# Substitutions in a minibinder against a PKD domain-containing protein

The target is a PKD domain-containing protein from an unclassified Gemmatimonadota; the binder is a 73-residue minibinder.

Target sequence: MTDNQGATNSTSKSVTVNRPPTVNAGPDETVVLGLLYTLSWSFADPDNDAPWSYTIDWGDGSSSTGTKSSQGTFTAGHTYTGILTTRTIRVTVTDSHGASGSDTKVVTLIL

Starting binder sequence: SLEEFKELVRRAFLSGVREAREDPEARRRTVNFAREKPGLFRRARRKLLEIFADDPEMRRRIDDFFDEIAAEA

Here is the predicted structure of the unmutated complex.
Amino acid sequence: MTDNQGATNSTSKSVTVNRPPTVNAGPDETVVLGLLYTLSWSFADPDNDAPWSYTIDWGDGSSSTGTKSSQGTFTAGHTYTGILTTRTIRVTVTDSHGASGSDTKVVTLIL
Amino acid sequence: SLEEFKELVRRAFLSGVREAREDPEARRRTVNFAREKPGLFRRARRKLLEIFADDPEMRRRIDDFFDEIAAEA
């Protein structure tokens, strides 16, 4: 029995599961000067479903967004203000099929 | 350079101290930080003193501010 519509042979029943990107926002840290903060972050996508969109929520009401054409490690700069504050950063990456991964880190800012 | 970094830290510290003294909301957050996170409060003080190891005026300002907040916490 043969079916030309792509259900043949066998059905080999491959279930392709679109797995979301794995995001690493980096370890928690304490920094002396938030004015010149640099985030080092990365993502990997088991399925390599380029391109990706990303959002960095800085935890102070602001965010940065953009796209990447390759996976790997990246940096992003931000200015924080205030004395003795704590911010939670969330990085979210969405692949070309709409699957998303995210990660958070806590930054303690002396200044 | 190290001297440029120290100057930025000096300005940010003096600005942050002014804010914590003049803005009640900033003051409350600073006192609450010391109350809720005493280990990080001590680490922050230590890091600032290390940066200004050779600057007695800044060391006095740092100690004065941290003592002021600790007394209120």
């Amino acid at each position: 029995m043969t079916d030309n519509q792509g259900a043949t042979n066998s059905t080999s029943k491959s279930v392709t599961v679109n797995r979301p990107p794995t995001v690493n926002a980096g370890p928690d840290e304490t920094v002396v000067l938030g004015l010149l903060y640099t985030l080092s972050w990365s993502f990997a996508d088991p399925d390599n479903d380029a391109p990706w969109s990303y959002t960095i929520d800085w935890g102070d009401g602001s965010s940065s967004t953009g796209t990447k054409s390759s996976q790997g490690t990246f940096t992003a700069g931000h200015t924080y203000t205030g004395i003795l504050t704590t911010r939670t950063i969330r990085v979210t990456v969405t692949d070309s099929h709409g699957a998303s991964g995210s990660d958070t880190k806590v930054v303690t800012l002396i200044l | 350079s190290l001297e440029e970094f120290k100057e930025l830290v000096r300005r940010a510290f003096l600005s942050g101290v002014r804010e914590a003294r003049e803005d009640p909301e900033a003051r409350r957050r600073t006192v609450n930080f010391a109350r809720e996170k005493p280990g990080l409060f001590r680490r922050a003080r230590r890091k600032l003193l290390e940066i200004f190891a050779d600057d007695p005026e800044m060391r006095r300002r740092i100690d004065d501010f941290f003592d002021e907040i600790a007394a209120e916490a």

Structures and outcomes alike are computed, not measured: each effect was judged by comparing a structure prediction model's interface scores between designs.

## Round 1: Phe5→Ile, Gly16→Pro, Thr30→His, Phe33→Tyr

Four substitutions were made in the starting design, the first reference: Phe5→Ile and Gly16→Pro in helix 1, and Thr30→His and Phe33→Tyr in helix 2. Predicted binding was greatly reduced, and the reference stayed as it was. Before the change, binder Phe5 packed on target Leu33 and binder Phe33 on target Leu84 and Thr108, while Gly16 and Thr30 only grazed the loop at Ile83 and Leu84. The model could not place the variant reliably, so no new contacts can be read. Proline tends to disrupt helices, which may have contributed, but the four effects cannot be separated.

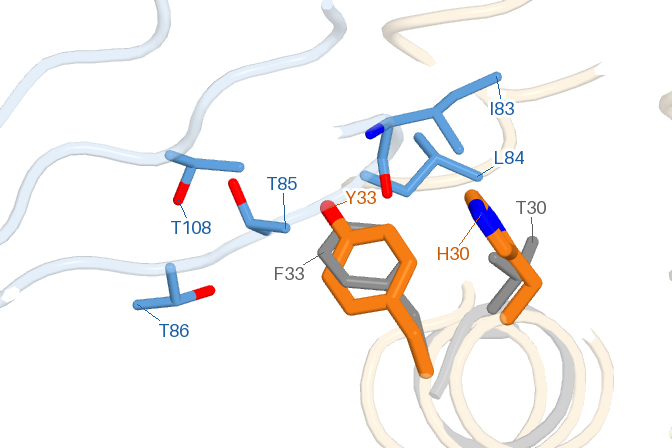
Close-up of Phe33→Tyr and Thr30→His near target residues Ile83, Leu84, Thr85, Thr86 and Thr108, with the old side chains gray, the new ones orange and the target's residues blue. Each close-up shows one of several predicted models, with close polar atoms joined by dashes; the text counts only contacts that most of the models share.

## Round 2: Phe5→Tyr, Leu8→Ile, Ala12→Ser, Ala44→Gln

This round combined Phe5→Tyr, Leu8→Ile and Ala12→Ser in helix 1 with Ala44→Gln in helix 3. Predicted affinity was higher, and the variant became the new reference. The binder shifted on the target. Tyr5 hydrogen-bonded to the backbone of target Leu33 and packed on Leu35. Ile8 lost the packing that Leu8 had made on Leu33, and Ser12 exchanged Ala12's contact with Leu111 for light touches around Leu33 and Thr81 to Ile83. Gln44 kept Ala44's packing on Ile110, added Leu84, and hydrogen-bonded to the backbone of Leu111. The new polar contacts at positions 5 and 44 plausibly helped, though the gain belongs to the set as a whole.

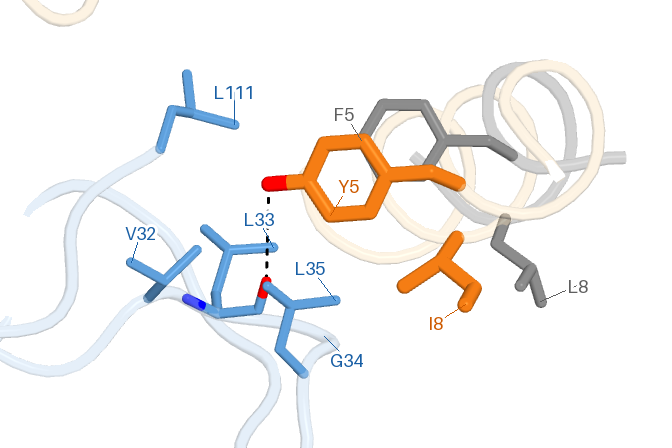
Close-up of Phe5→Tyr and Leu8→Ile near target residues Val32, Leu33, Gly34, Leu35 and Leu111.

## Round 3: Phe65→Val

In helix 4, Phe65→Val was tried alone. It left predicted binding much reduced, so the reference was retained. Phe65 had packed on target Ile83 and Leu84; Val65 made no lasting contact with the target. Valine's smaller, non-aromatic side chain probably could not cover the same surface. A new salt bridge between binder Glu19 and target Arg87 did not make up for the loss, nor did added packing by Leu48 and Ile51.

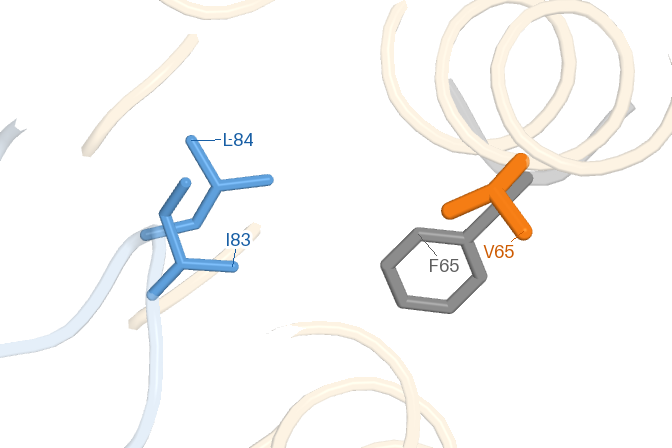
Close-up of Phe65→Val near target residues Ile83 and Leu84.

## Round 4: Gln44→Met

Gln44→Met, in helix 3, replaced a polar side chain with a hydrophobic one of similar length. Predicted binding was unchanged, and the reference was kept. Gln44 had packed on target Leu84 and Ile110 and hydrogen-bonded to the backbone of Leu111. Met44 gave up that hydrogen bond but packed on all three residues. The extra hydrophobic contact may have offset the lost polar one.

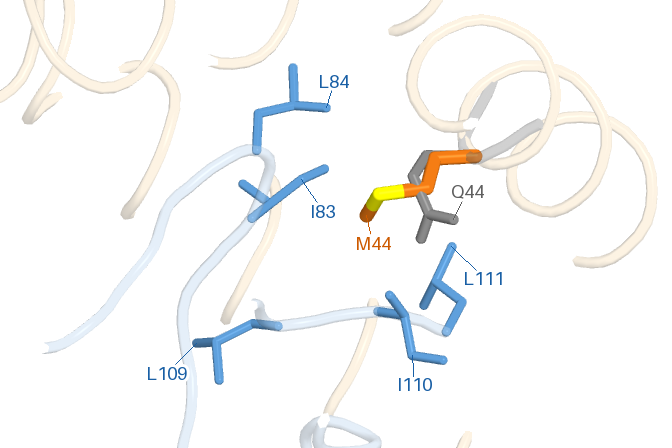
Close-up of Gln44→Met near target residues Ile83, Leu84, Leu109, Ile110 and Leu111.

## Round 5: Gly16→Val

Gly16→Val put a branched hydrophobic side chain in helix 1, opposite the target loop at Ile83. The predicted loss was large, and the reference did not change. Gly16 had made only slight contact with Ile83, and the variant's binding position could not be predicted with confidence. A likely reason is that valine adds bulk here without any means of hydrogen bonding to the loop.

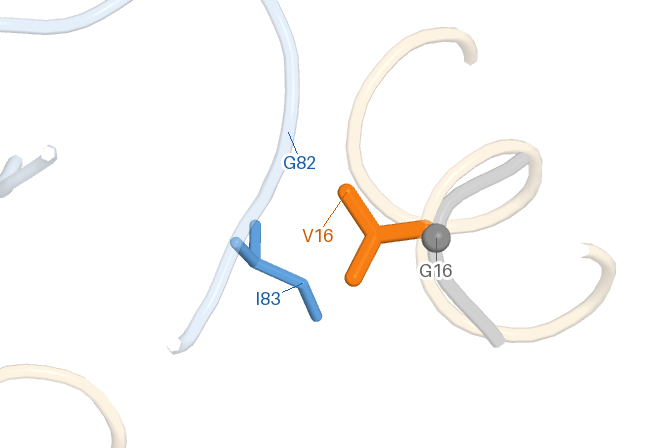
Close-up of Gly16→Val near target residues Gly82 and Ile83.

## Round 6: Gly16→Gln

The same helix 1 position was next given a longer, polar side chain, Gly16→Gln. Predicted affinity was about the same, and the reference stayed in place. Gln16 hydrogen-bonded to the backbone of target Ile83 and Leu84 and packed on Leu84, far more than glycine had offered. Elsewhere, Lys47 lost its hydrogen bond to the backbone of Leu111 and Phe65 its packing on Ile83, while Arg43 gained contacts with Ile110 and Leu111. These exchanges may have cancelled the local gain.

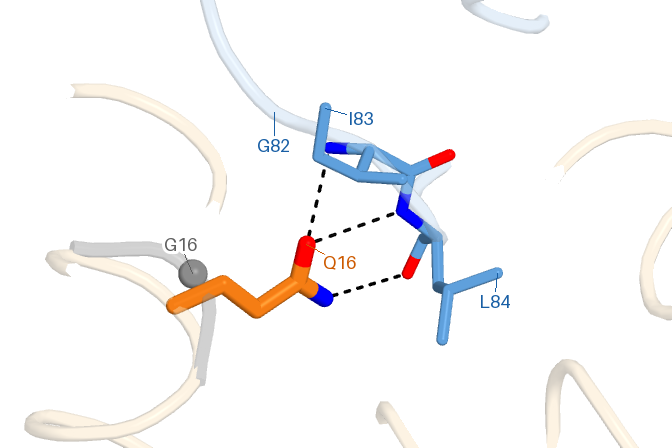
Close-up of Gly16→Gln near target residues Gly82, Ile83 and Leu84.

## Round 7: Ile8→Leu, Val9→Ile, Leu40→Ala, Arg43→Pro

Ile8→Leu and Val9→Ile in helix 1 were joined by Leu40→Ala and Arg43→Pro in helix 3. Predicted binding fell sharply, and the reference was not replaced. Previously Val9 had packed on target Leu111 and Leu40 on Ile110, with Ile8 and Arg43 in lighter contact. No dependable pose emerged for the variant. Proline within helix 3 is a plausible cause, but the losses cannot be assigned to single positions.

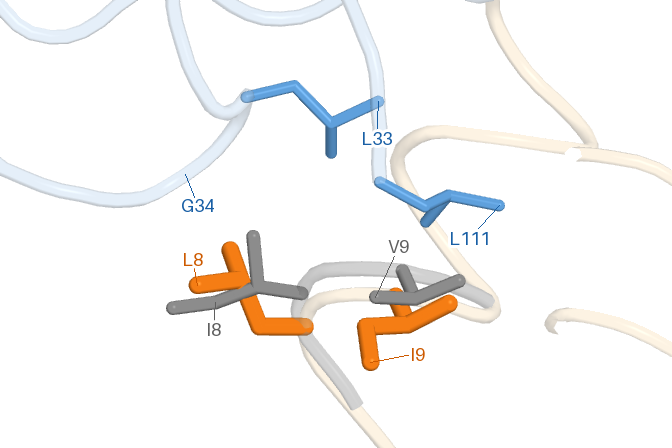
Close-up of Val9→Ile and Ile8→Leu near target residues Leu33, Gly34 and Leu111.

## Round 8: Phe33→Ser

Phe33→Ser replaced a large aromatic side chain in helix 2 with a small polar one. Predicted affinity was far lower, and the reference carried over. Phe33 had packed on target Leu84, Thr85 and Thr108; Ser33 only brushed Leu84 and Thr85, and neighboring Lys37 lost its packing on Thr108. Serine probably offers too little hydrophobic surface for this site. New contacts by Ser12, Glu19 and Gln44 did not compensate.

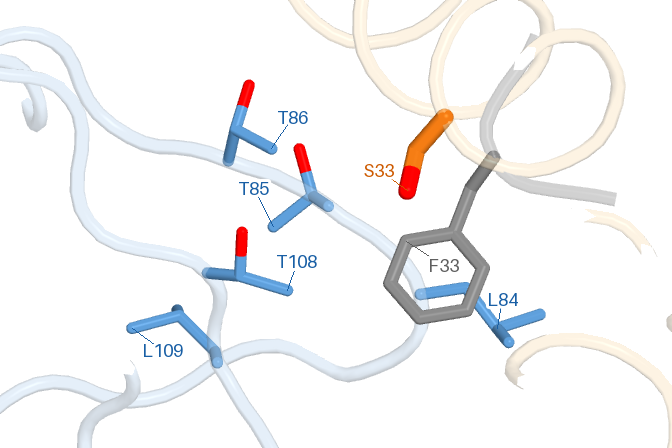
Close-up of Phe33→Ser near target residues Leu84, Thr85, Thr86, Thr108 and Leu109.

## Round 9: Ser12→His

At position 12 in helix 1, Ser12→His introduced a larger ring. Predicted binding was reduced, and the earlier reference remained. Ser12 had lightly touched the target around Leu33 and Thr81 to Ile83, whereas His12 packed on Leu33, Thr81 and Gly82. More contact at the site therefore did not mean a better prediction. The bulkier ring may have disturbed its surroundings: Phe41 lost its packing on Leu84, and Phe13 and Phe65 lost theirs on Ile83.

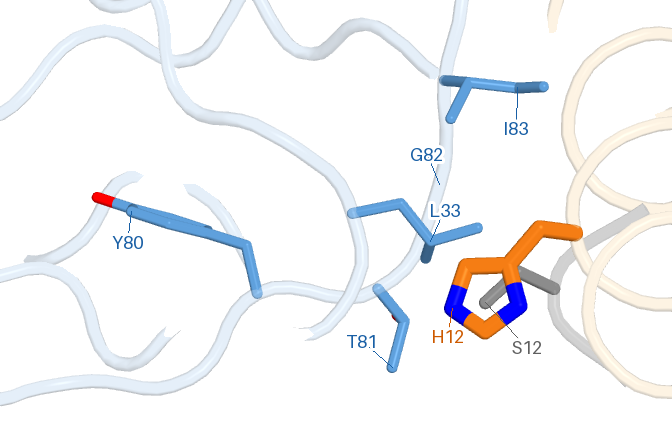
Close-up of Ser12→His near target residues Leu33, Tyr80, Thr81, Gly82 and Ile83.

## Round 10: Phe66→Pro

Phe66→Pro was made in helix 4. It lowered predicted affinity, and the reference was left as it stood. Phe66 had packed on target Leu84, but Pro66 held no steady contact. Thr30, Lys37 and Phe65 also lost packing, on Leu84, Thr108 and Ile83 respectively. Losing the aromatic side chain and placing proline in a helix could both matter, and this substitution does not tell them apart.

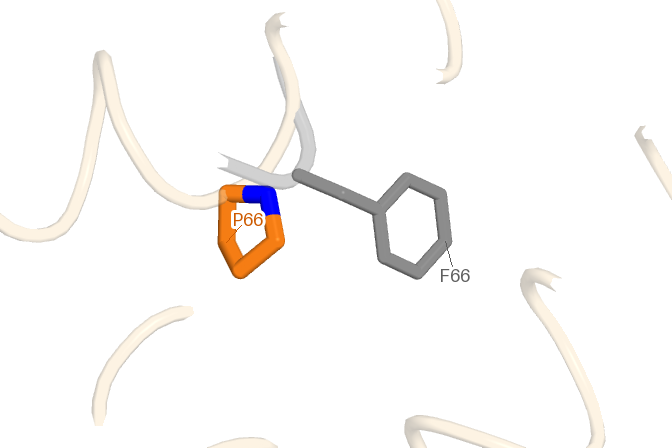
Close-up of Phe66→Pro, where no target residue is close enough to be drawn.

## Round 11: Phe33→Val

Helix 2 was revisited with Phe33→Val, a smaller side chain that is still hydrophobic. Predicted binding was unchanged, and the reference was kept. Val33 held the packing on target Thr85 and Thr108 but lost Phe33's contact with Leu84. Its remaining hydrophobic surface probably explains why it was tolerated when serine was not. Lys37 now hydrogen-bonded to Thr108 instead of packing on it, and Arg29 hydrogen-bonded to the backbone of Thr86.

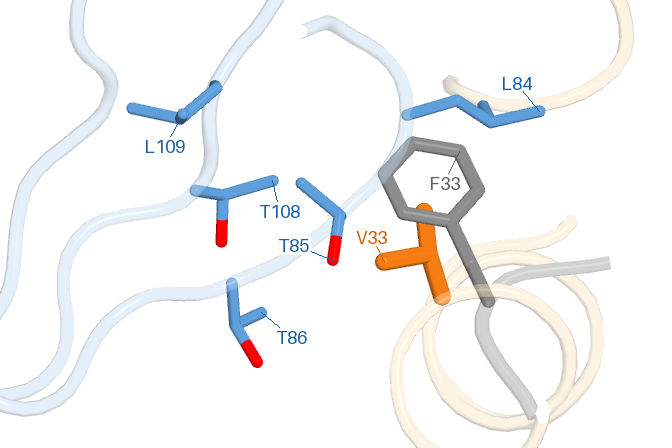
Close-up of Phe33→Val near target residues Leu84, Thr85, Thr86, Thr108 and Leu109.

## Round 12: Thr30→Phe

Thr30→Phe placed a large aromatic side chain in helix 2. Predicted affinity dropped by a wide margin, and the reference was unaffected. Thr30 had packed on target Leu84; Phe30 packed on both Leu84 and Thr85. In exchange, Phe33 lost its contact with Thr85 and Lys37 its contact with Thr108. Phe30 may simply be too bulky here, displacing neighbors that already served the site.

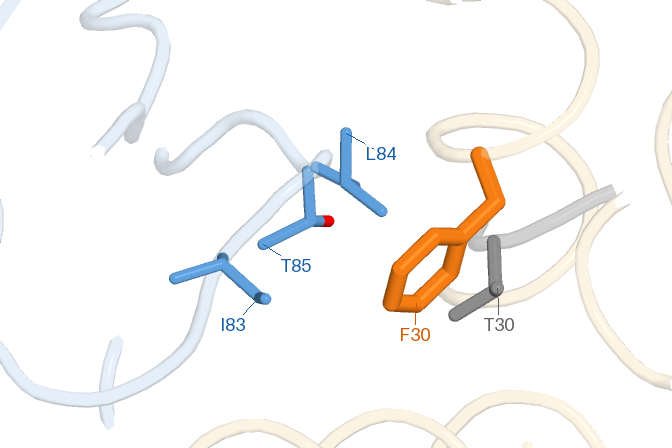
Close-up of Thr30→Phe near target residues Ile83, Leu84 and Thr85.

## Round 13: Gly16→Ser

Gly16→Ser gave the helix 1 position a small polar side chain. Predicted binding was improved, and this variant became the new reference. Where Gly16 had barely met target Ile83, Ser16 packed on it and hydrogen-bonded to its backbone, and Ser12 gained a hydrogen bond to the backbone of Gly82. Serine probably suits the spot because it is both compact and able to hydrogen-bond. The gain came despite lost contacts from Leu40, Lys47 and Phe65.

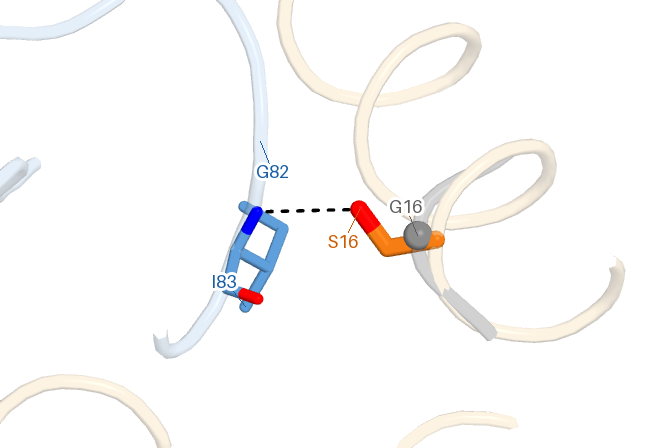
Close-up of Gly16→Ser near target residues Gly82 and Ile83.

## Round 14: Ser16→Trp, Thr30→Trp, Phe33→His, Phe66→His

Ser16→Trp in helix 1, Thr30→Trp and Phe33→His in helix 2, and Phe66→His in helix 4 were made together. Predicted binding was severely reduced, and the reference held. Ser16 had contacted target Ile83, Thr30 and Phe66 had packed on Leu84, and Phe33 had reached Leu84, Thr85, Thr86 and Thr108. The model gave no trustworthy placement for the variant. Two bulky tryptophans facing the same loop may have been hard to fit, though no single substitution can be blamed.

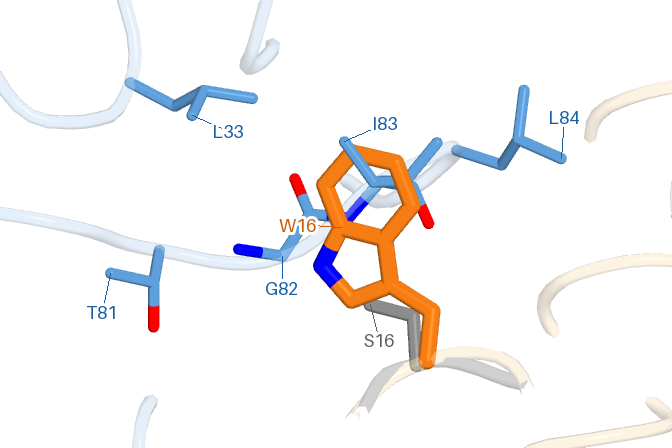
Close-up of Ser16→Trp near target residues Leu33, Thr81, Gly82, Ile83 and Leu84.

## Round 15: Phe65→Ile

Phe65→Ile, in helix 4, kept the side chain hydrophobic but removed its ring. The result was a much lower predicted affinity, with no change of reference. Phe65 was by now only lightly touching target Leu84, and Ile65 lost even that. Tyr5 also lost its packing on Gly34, while Leu40 gained packing on Ile110. These modest differences do not explain so large a drop.

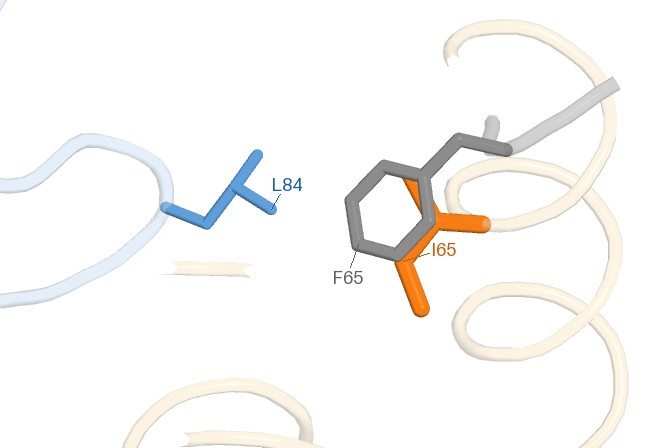
Close-up of Phe65→Ile near target residue Leu84.

## Round 16: Phe33→His, Arg43→Glu, Lys47→Tyr, Phe65→Leu

Phe33→His in helix 2 was combined with Arg43→Glu and Lys47→Tyr in helix 3 and Phe65→Leu in helix 4. Predicted binding was again far weaker, and the reference stood. His33 kept only the packing on target Leu84, losing Thr85, Thr86 and Thr108. Glu43 lost Arg43's hydrogen bond to the backbone of Leu111, while Tyr47 and Leu65 contacted the same residues as before. Tyr5 and Ser16 also lost packing. The reduced contact at positions 33 and 43 is a plausible reason, but their shares are unknown.

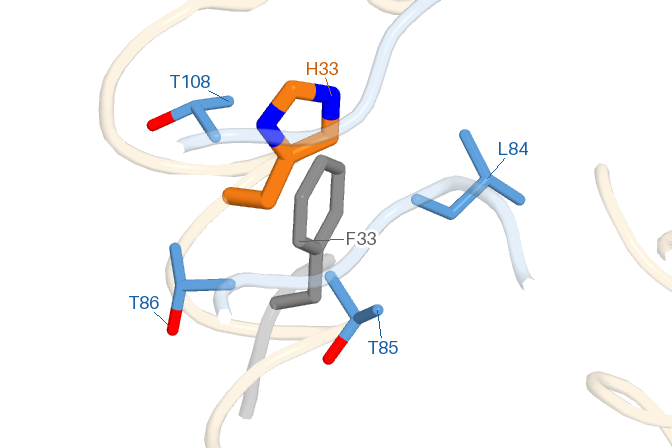
Close-up of Phe33→His near target residues Leu84, Thr85, Thr86 and Thr108.

## Round 17: Thr30→Ala

Thr30→Ala trimmed the helix 2 side chain. Predicted affinity was higher, and the variant became the reference. Ala30 touched target Leu84 only lightly, where Thr30 had packed on it. Other binder residues gained: Arg29 hydrogen-bonded to Thr85, Leu40 packed on Ile110 and Phe65 packed on Leu84. The smaller side chain may have let these neighbors settle closer to the target.

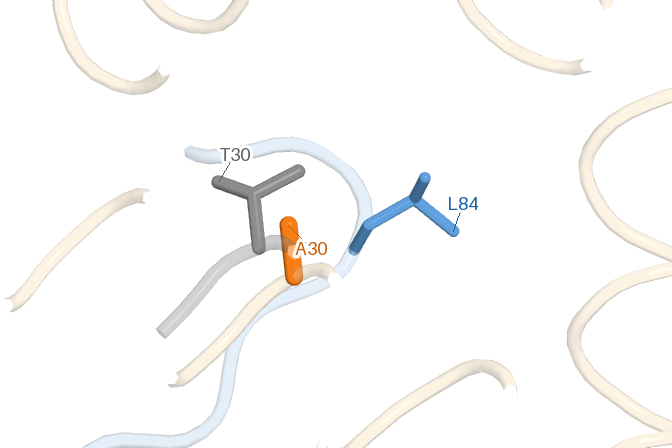
Close-up of Thr30→Ala near target residue Leu84.

## Round 18: Ser12→Gln, Phe41→Trp, Leu48→Val, Ile69→Met

This set comprised Ser12→Gln in helix 1, Phe41→Trp and Leu48→Val in helix 3, and Ile69→Met in helix 4. It caused a large predicted loss, leaving the reference in place. Ser12 had hydrogen-bonded to the backbone of target Gly82, Phe41 and Ile69 had packed on Leu84, and Leu48 on Ile83 and Leu111. The variant's pose was too uncertain to interpret. Changing the size of several packed side chains at once may have upset their fit, with no way to apportion the effect.

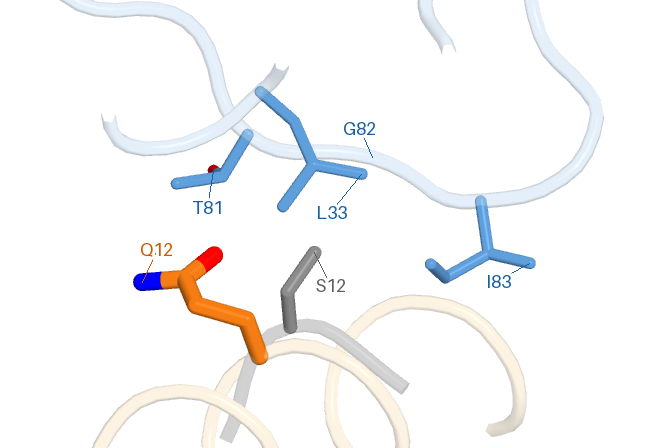
Close-up of Ser12→Gln near target residues Leu33, Thr81, Gly82 and Ile83.

## Round 19: Leu40→Tyr

Leu40→Tyr exchanged a helix 3 aliphatic side chain for a larger aromatic one with a hydroxyl group. Predicted binding was greatly reduced, and the reference was retained. Leu40 had packed on target Ile110; with Tyr40, no binding position was predicted confidently. Tyrosine's greater size and polarity probably suit this hydrophobic contact poorly.

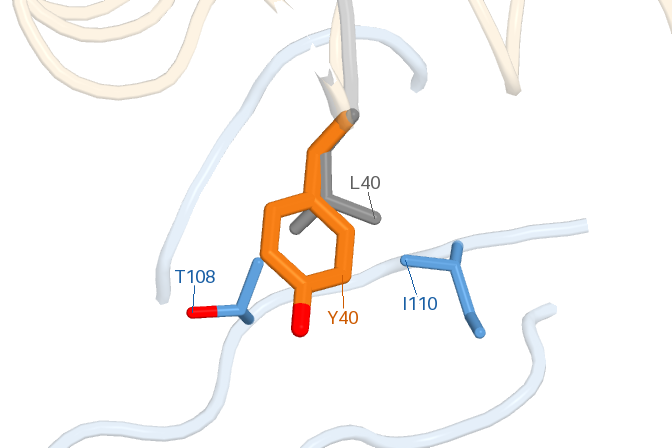
Close-up of Leu40→Tyr near target residues Thr108 and Ile110.

## The overall best design

The best design was the Round 17 variant, predicted to bind far better than the starting design. It carries Phe5→Tyr, Leu8→Ile, Ala12→Ser, Gly16→Ser, Thr30→Ala and Ala44→Gln.

Final binder sequence: SLEEYKEIVRRSFLSSVREAREDPEARRRAVNFAREKPGLFRRQRRKLLEIFADDPEMRRRIDDFFDEIAAEA

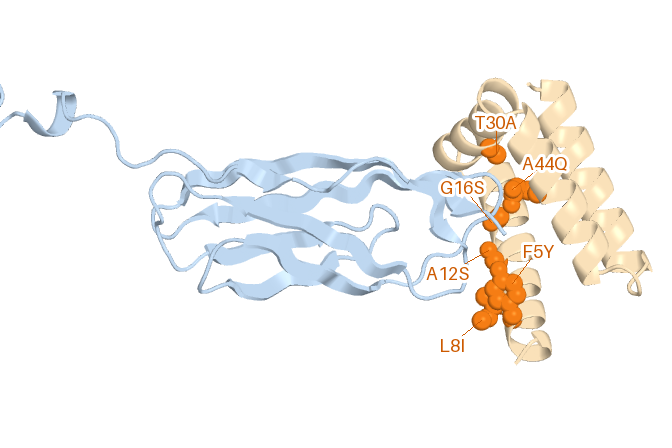
The whole final complex, with the target pale blue, the binder pale orange and the side chains that differ from the start shown as orange spheres.

## What this target favors in a binder

The predictions favor a largely hydrophobic interface centered on target Leu84, with Ile83, Ile110 and Leu111 around it, edged by hydrogen bonds to the target's backbone.

Position 65 calls most clearly for phenylalanine: valine and isoleucine each brought large predicted losses alone, and leucine failed within a set. Position 33 needs hydrophobic surface more than a ring, since valine matched phenylalanine while serine did not. Position 66 favors phenylalanine over proline, and position 40 leucine over tyrosine.

Along the loop at Gly82 and Ile83, small side chains did best. Serine was favored at position 16, where glutamine merely equaled glycine and valine was strongly disfavored. At position 12, serine was preferred to histidine, though its original benefit came as part of a set. Position 30 favors alanine over threonine, and phenylalanine was poor there despite making more contact.

At position 44, glutamine and methionine were predicted to be equivalent, so either a hydrogen bond or added packing may serve. Tyrosine at position 5 looks promising for its contacts with Leu33 and its neighbors, but it was never tested alone.

The predictions advise against bulk at positions 12 and 30, and against trading hydrophobic packing at position 33 for a small polar side chain. Proline in the helices fared poorly each time, although only Phe66→Pro was tested alone. Nor should a new contact be taken as a gain in itself: the salt bridge from binder Glu19 to target Arg87 appeared only in variants with lower predicted affinity.